# A nanobody against an antibiotic biosynthesis monooxygenase

The target, an antibiotic biosynthesis monooxygenase from Actinomycetes: MSIVTVLDITFIADKAEEALGLFDDILVATRAFEGCEGVDVLVQQDDKTRVLVIERWASIEADTAYRAWRASEGPSPLAAYIAAAPTVRFFDPR

The starting nanobody, numbered sequentially along its chain: QVQLVETGGGLVQPGGSLRLSCTASGFTFSTQYATWYRQAPGKQRELVAVISPIGGVTNYTDSVRGRFTISRDNTKNMVYLQMNSLKPEDTAVYYCNVLLLDSWGQGTQVTVSS

The predicted pose of the binder on its target:
């Protein structure tokens, strides 16, 4: 059953543009991962440090396998740019 | 202020079982992918298990699949690792965490020896 994963990320104020550039590089492998159906990155209009990452996955199992794979690679280079732990919500597509 | 506290480690014989617990302060596990890692002496820290934010879906490194179970209790803000059929190669310090957080607890030592 397909699912949408929404990550709500707050970047460190002086580093948001650099972080988004790094994130573009990271997302190449994300979009290629088995079960990924697409990723959109949304930057809040009135606060450029607030970003929503909208990920479409064929199943929650595919999403969780992807997270395990990223966790197994070691520390994410993005972690140094994040002001607080991101929150994650799951949604059913309509 | 984020803190992670691991408990439940100990000395156990091969084939034995242990249950590890993780408590967190400064955030709640219910919005996070929770993880267990382990680090044996002289080795890099390695992923053991991941559990989805609401706790329905898990993934494991191959060496523990079928023997270890990650679980969570969001009402207690806790994450667990049930370790069965323990082997000497499971000897390590075990750490819990969440994705994208670079803050670590002291870990809990698991020693599997006869």
């Amino acid at each position: 059953m397909s699912i949408v994963t929404v990550l709500d990320i707050t970047f460190i104020a002086d580093k948001a543009e650099e972080a988004l550039g790094l994130f573009d590089d990271i997302l190449v492998a994300t979009r290629a991962f088995e079960g990924c159906e697409g990723v959109d990155v949304l930057v809040q209009q009135d606060d450029k440090t607030r970003v929503l990452v909208i990920e479409r996955w064929a199943s929650i199992e595919a999403d969780t396998a992807y997270r395990a794979w990223r966790a197994s690679e070691g520390p994410s280079p993005l972690a140094a740019y994040i002001a607080a732990a991101p929150t994650v919500r799951f949604f059913d597509p309509r | 202020q984020v803190q992670l506290v691991e408990t439940g480690g100990g000395l156990v014989q091969p084939g034995g079982s242990l249950r590890l617990s993780c408590t967190a302060s400064g955030f709640t596990f219910s919005t996070q992918y929770a993880t267990w890692y382990r680090q044996a002496p002289g080795k890099q820290r390695e992923l053991v298990a991941v559990i989805s934010p609401i706790g329905g879906v898990t993934n494991y490194t191959d060496s523990v699949r079928g023997r270890f179970t990650i679980s969570r209790d969001n009402t207690k803000n806790m994450v667990y690792l049930q370790m069965n059929s323990l082997k000497p190669e499971d000897t390590a310090v075990y750490y819990c965490n969440v994705l994208l957080l670079d803050s670590w607890g002291q870990g809990t030592q698991v020693t599997v020896s006869s």

All structures and binding effects here are computed, and none is measured.

## CDR1 and CDR2 at the target's helix and strand

What verdict would you give Y33E+V57Q+L99W for binding the target? Very unfavourable; predicted binding drops far below the reference (the best design so far, here the starting one). In the reference, CDR1's Tyr33 hydrogen-bonds to target Asp63 and Arg67 and packs against both, plus Val88 and Phe90. CDR2's Val57 meets target Ile60, Glu61 and Thr64, while CDR3's Leu99 meets Arg67 and Ala71. The mutant has no reliable pose, so blame cannot be assigned.

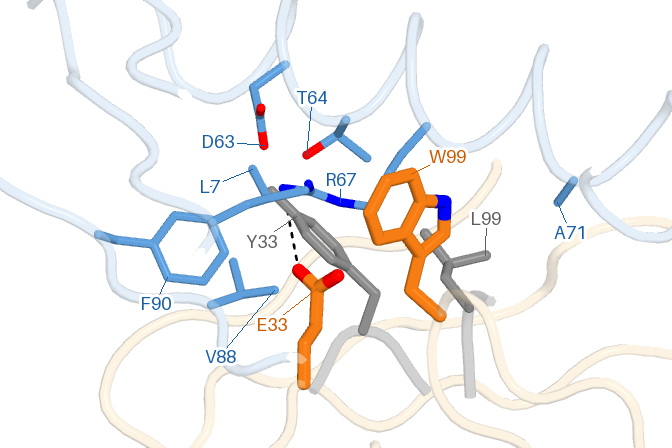
Y33E and L99W near target Asp63, Arg67 and Ala71, with old side chains gray, new ones orange and target residues blue. Throughout, dashed lines are the polar contacts of just the one model drawn; the discussion ignores those that don't recur across predictions.

Is S52F a stronger or weaker binder than the reference? Weaker, by prediction. CDR2's Ser52 touches only target Phe90; phenylalanine adds Ile60, Asp63 and Thr64. Binder Ile54 gains target Phe90, but Val57 loses Glu61. The ring may crowd the loop despite its extra contacts.

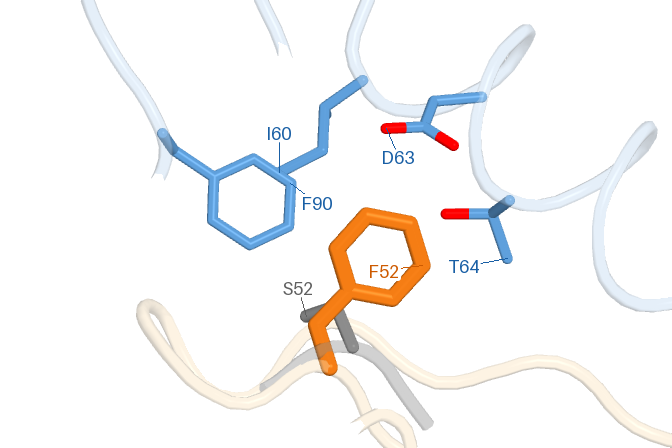
S52F with target Ile60, Asp63, Thr64 and Phe90.

Which direction does binding move with Y33R+V57I? Sharply downward, in the model. No trustworthy pose remains. Isoleucine is a modest change, whereas arginine removes the binder's ring and brings positive charge near target Arg67, making it the likelier culprit.

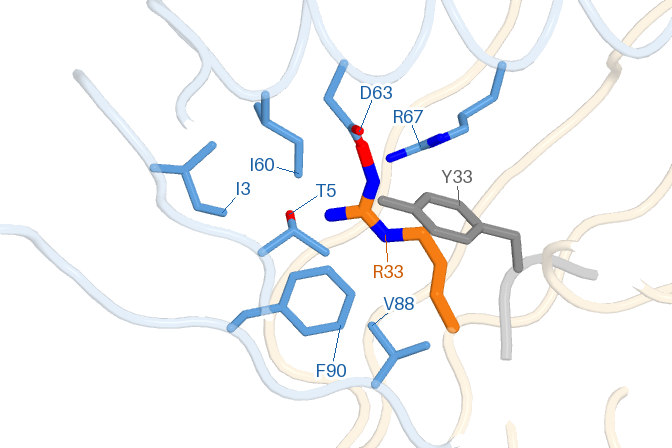
Y33R with target Asp63, Arg67, Val88 and Phe90.

Would you label P53V beneficial, detrimental or neutral? Beneficial, as computed, and it becomes the reference. Valine packs against target Val88 and Phe90 just as this CDR2 proline does, while binder Ser52 shifts from target Phe90 to Ile60. The contacts hardly explain the gain; removing proline's backbone constraint may let the loop settle.

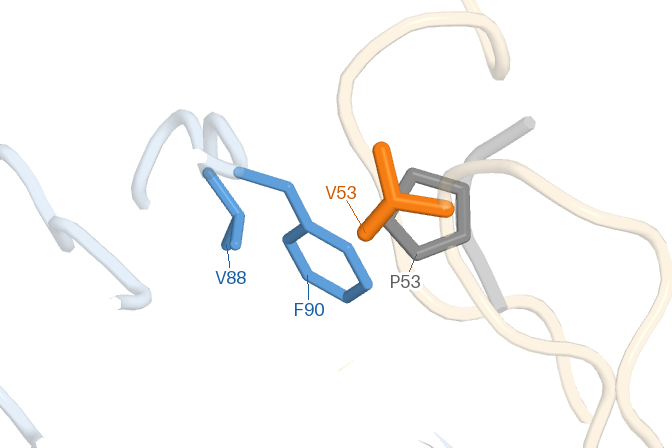
P53V with target Val88 and Phe90.

## Around target Arg67

How would you judge Q32E+S52G+L99I? Unfavourable; predicted binding goes down. CDR1's Gln32 hydrogen-bonds to the backbone of target Pro86, whereas glutamate, lacking an amide donor, only brushes that region. Gly52 gives up serine's contact with target Ile60. Ile99, like Leu99 in this reference, just grazes target Leu7, Arg67 and Pro86. The losses seem to outweigh new packing by binder Phe27 and Leu100.

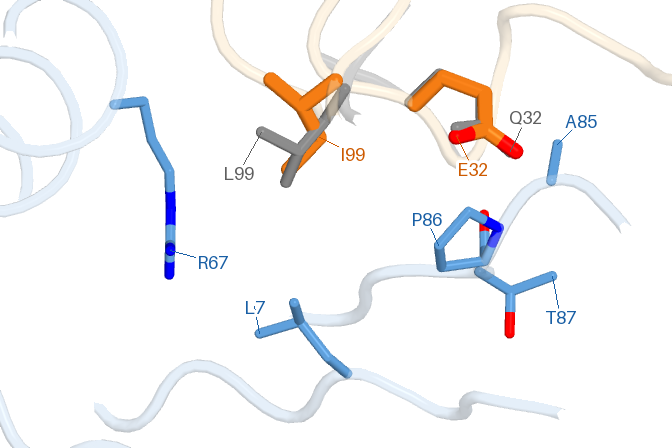
Q32E and L99I with target Leu7, Arg67, Ala85, Pro86 and Thr87.

Does Y33F+V50Y+L99F bind more strongly or more weakly than the reference? Much more weakly, the model predicts, and no dependable pose emerges. Phe33 lacks the hydroxyl for hydrogen bonding to target Asp63 and Arg67. Tyr50 puts a large ring where CDR2's valine rests on target Ala68, and Phe99 adds further bulk. Lost bonds or crowding could be responsible.

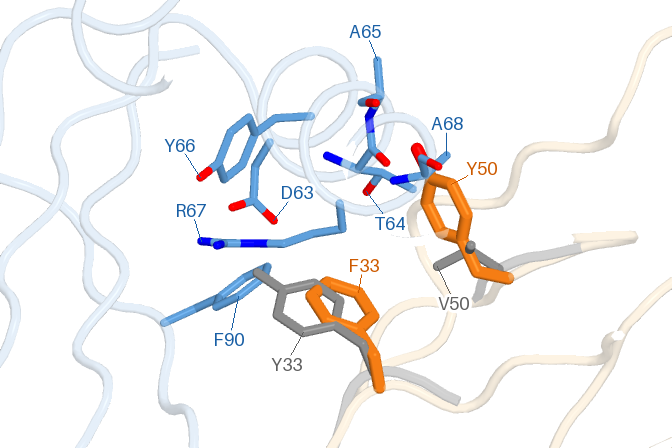
Y33F and V50Y laid onto the earlier design's pose, near target Asp63, Arg67 and Ala68.

Which way does T35F+L99Y move binding? Upward, by prediction, and both mutations are kept. CDR1's Thr35 has no steady contact, but phenylalanine packs on target Arg67 and Ala71. Tyr99 replaces leucine's light touch with packing on target Leu7 and Arg67 and a hydrogen bond to Arg67. Aromatic rings suit arginine's long chain and flat tip, so either may help. Framework Tyr37 loses its hydrogen bond to target Ala71's backbone, while binder Leu100 gains Ile82.

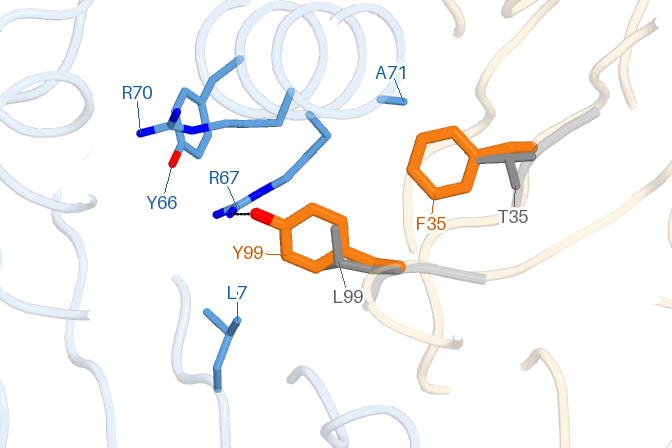
L99Y and T35F with target Leu7, Arg67 and Ala71.

## The hydrophobic patches at target Phe90 and Ile82

Is Y33M+I54W beneficial, detrimental or neutral? Strongly detrimental, as modelled, with no credible pose. Methionine offers neither the ring nor the hydroxyl that binder Tyr33 presents to the target. Tryptophan also adds bulk where CDR2's Ile54 skims target Ile60 and Phe90, so the cause stays ambiguous.

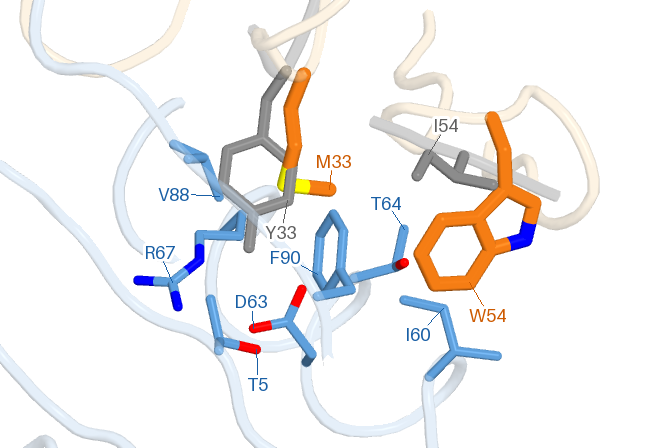
Y33M and I54W near target Ile60, Asp63, Arg67 and Phe90.

What is your verdict on I54A+L100M? Very unfavourable; computed binding falls steeply. Ala54 loses isoleucine's light target contacts. In CDR3, Met100 keeps leucine's partners, target Ile82 and Pro86, and adds Leu78. Binder Val50 gains target Thr64, but Ser52 loses Ile60 and Asn59 loses Ala68, suggesting that CDR2 sits less well.

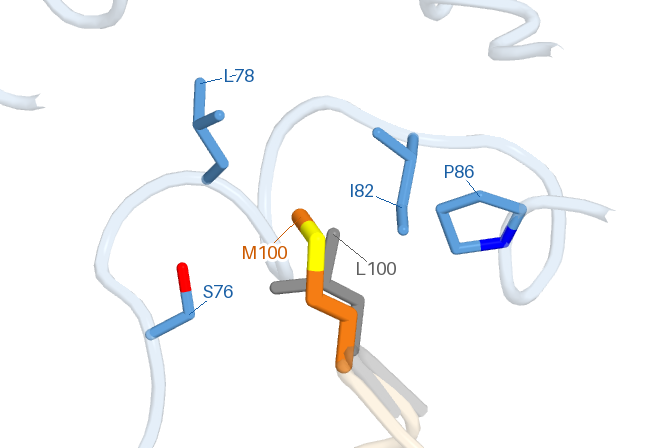
L100M with target Leu78, Ile82 and Pro86.

Is V50M+L100R stronger or weaker than the reference? Far weaker in the prediction, which finds no convincing pose. Methionine lengthens the side chain facing target Ala68, and arginine brings a charge to the nonpolar target Ile82 and Pro86. Either could be a poor fit.

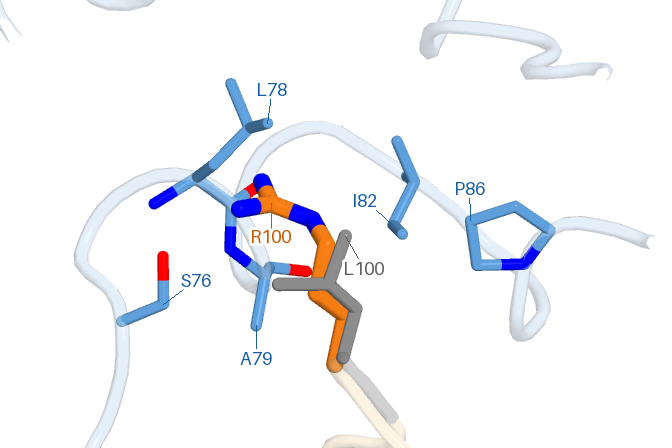
L100R laid onto the earlier design's pose, near target Leu78, Ile82 and Pro86.

## The edges of CDR1 and CDR2

Where does binding go with T31M+A34V+N59I? Upward, as computed, and this mutant becomes the reference. CDR1's Met31 retains threonine's packing on target Thr87 and backbone hydrogen bond with Val88, and also reaches Arg89. Binder position 34 makes no steady contact either way. CDR2's Ile59 extends asparagine's contact with target Ala68 to Thr64 and Ala65, a helix face suited to nonpolar groups. Binder Ile54 gains target Phe90 as Ser52 loses Ile60. Broader packing plausibly helps, though no mutation is isolated.

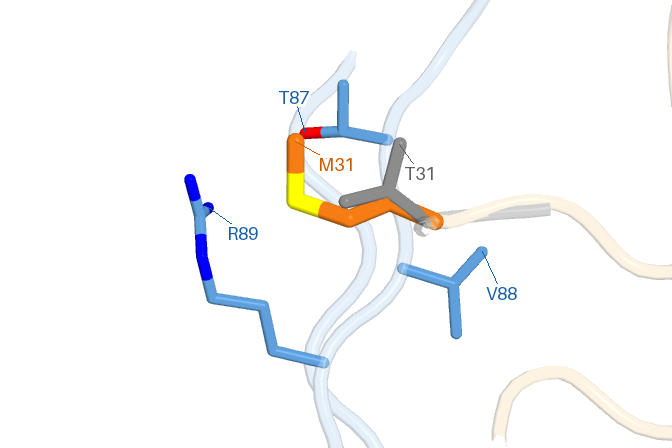
T31M with target Thr87, Val88 and Arg89.

Which label fits I54A: beneficial, detrimental or neutral? Detrimental, by prediction. Binder Ile54 now packs against target Ile60 and Phe90, and alanine reaches neither. Made alone, this mutation suggests that covering that hydrophobic patch matters.

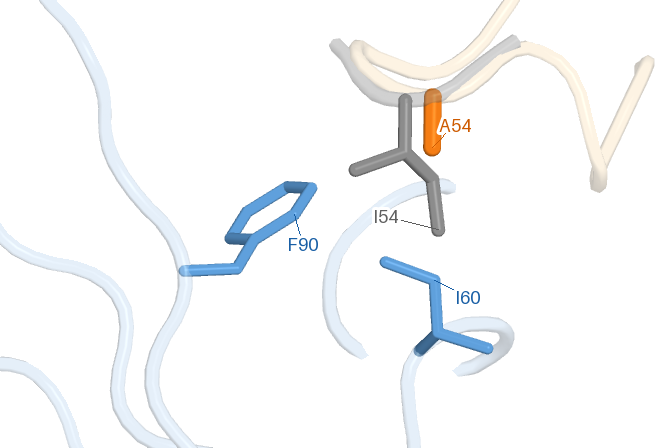
I54A with target Ile60 and Phe90.

What verdict does F29L earn? Neutral; predicted binding is about flat, and the reference stays. Neither side chain at this CDR1 position holds a steady target contact. Binder Ile54 slips off target Phe90, at no evident cost.

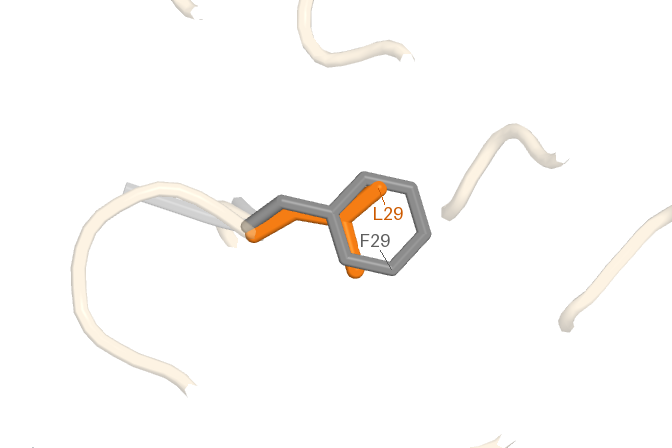
F29L, with no target residue close enough to be drawn.

## CDR3 and its neighbours

Is F35H+Y99L+L100Q a stronger or weaker binder than the reference? Much weaker, the model says, and its pose is unreliable. His35 makes the ring against target Arg67 and Ala71 smaller and more polar, Leu99 cannot make tyrosine's hydrogen bond, and Gln100 offers an amide to nonpolar target Ile82 and Pro86. All three could contribute.

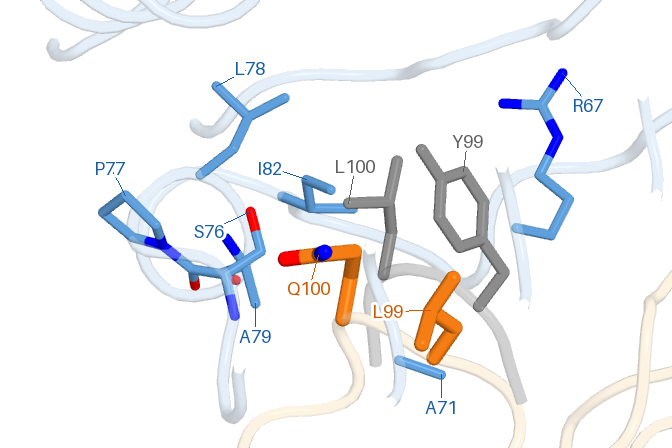
Y99L and L100Q laid onto the earlier design's pose, near target Arg67, Ala71 and Ile82.

In which direction does M31P+I54A+Y99E shift binding? Steeply downward, as predicted. Pro31, which has no backbone NH, loses the hydrogen bond with target Val88 and the packing on Thr87 and Arg89. Ala54 again leaves target Ile60 and Phe90. Glu99 trades tyrosine's packing for a salt bridge with target Arg67, which does not rescue the combination.

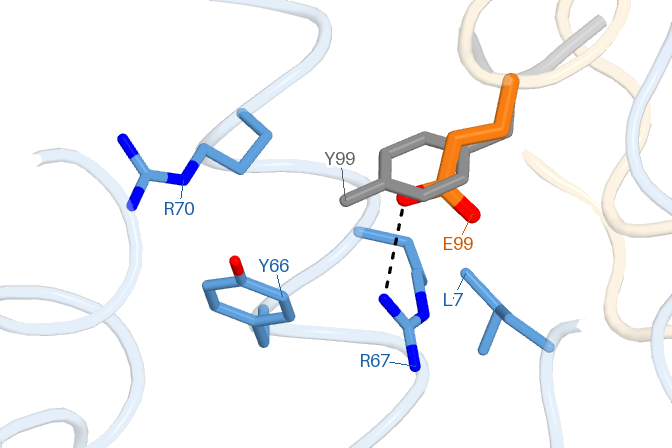
Y99E with target Leu7, Tyr66, Arg67 and Arg70.

Would you call I54R+Y99Q+L101F beneficial, detrimental or neutral? Strongly detrimental, by computation. Arg54 loses isoleucine's hold on target Ile60 and Phe90. Gln99 still hydrogen-bonds to target Arg67 but no longer packs on it or Leu7. CDR3's Phe101 settles on target Ala85, whereas leucine only grazes Ala79. The lost packing probably outweighs that gain.

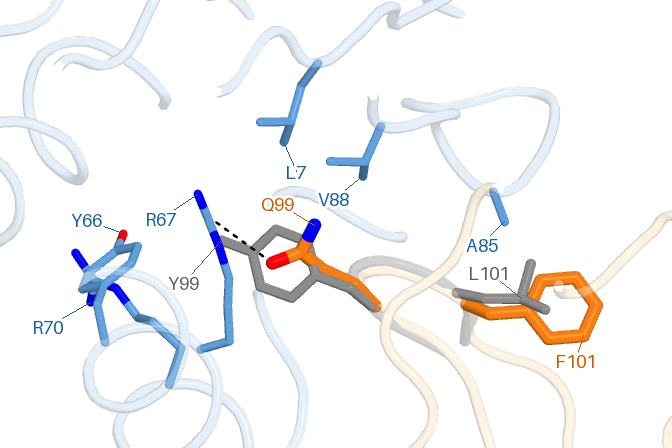
Y99Q and L101F with target Leu7, Arg67 and Ala85.

How would you judge I54A+L100M against the current reference? Unfavourable; predicted binding goes down, though less steeply than with the earlier reference. Met100 again adds target Leu78, and binder Tyr37 regains its hydrogen bond to Ala71's backbone. Neither appears to offset Ala54's loss of target Ile60 and Phe90.

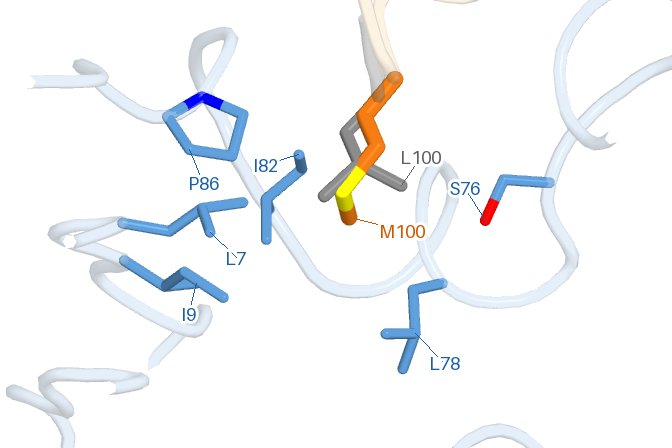
L100M with target Leu78, Ile82 and Pro86.

## What the target wants

The best design carries T31M+A34V+T35F+P53V+N59I+L99Y. It is predicted to bind far better than the starting nanobody, with a confidently modelled interface.

Its sequence: QVQLVETGGGLVQPGGSLRLSCTASGFTFSMQYVFWYRQAPGKQRELVAVISVIGGVTIYTDSVRGRFTISRDNTKNMVYLQMNSLKPEDTAVYYCNVYLLDSWGQGTQVTVSS

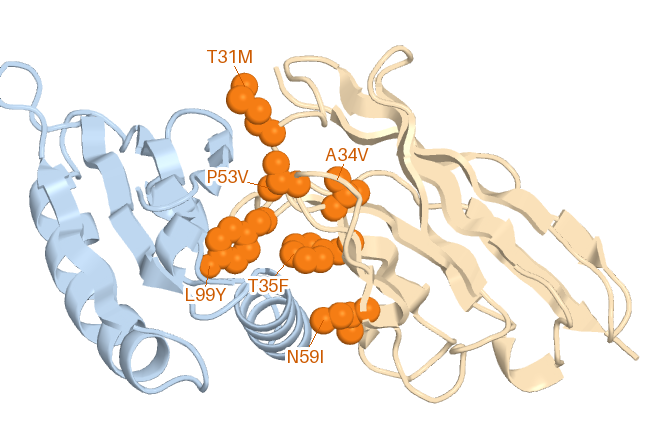
The whole final complex, with the target pale blue, the binder pale orange and side chains that differ from the start as orange spheres.

The predictions favor aromatic side chains around target Arg67: binder Tyr33 and Tyr99 both pack and hydrogen-bond, while Phe35 adds packing. Every mutant replacing Tyr33 loses a reliable pose, although each carries other mutations too.

Around that centre, they favor medium-sized nonpolar binder residues: Val53 and Ile54 over target Val88, Phe90 and Ile60; Val50, Val57, Ile59 and framework Leu47 along the target helix; and Leu100 on target Ile82 and Pro86. Binder Met31 and Gln32 secure the strand edge through hydrogen bonds to the target backbone.

They argue against a bulky ring at binder position 52 and against shortening Ile54. Less certainly, since the evidence comes from combinations, they disfavor proline at 31, larger residues at 50, and charged or amide side chains at 54, 99 or 100.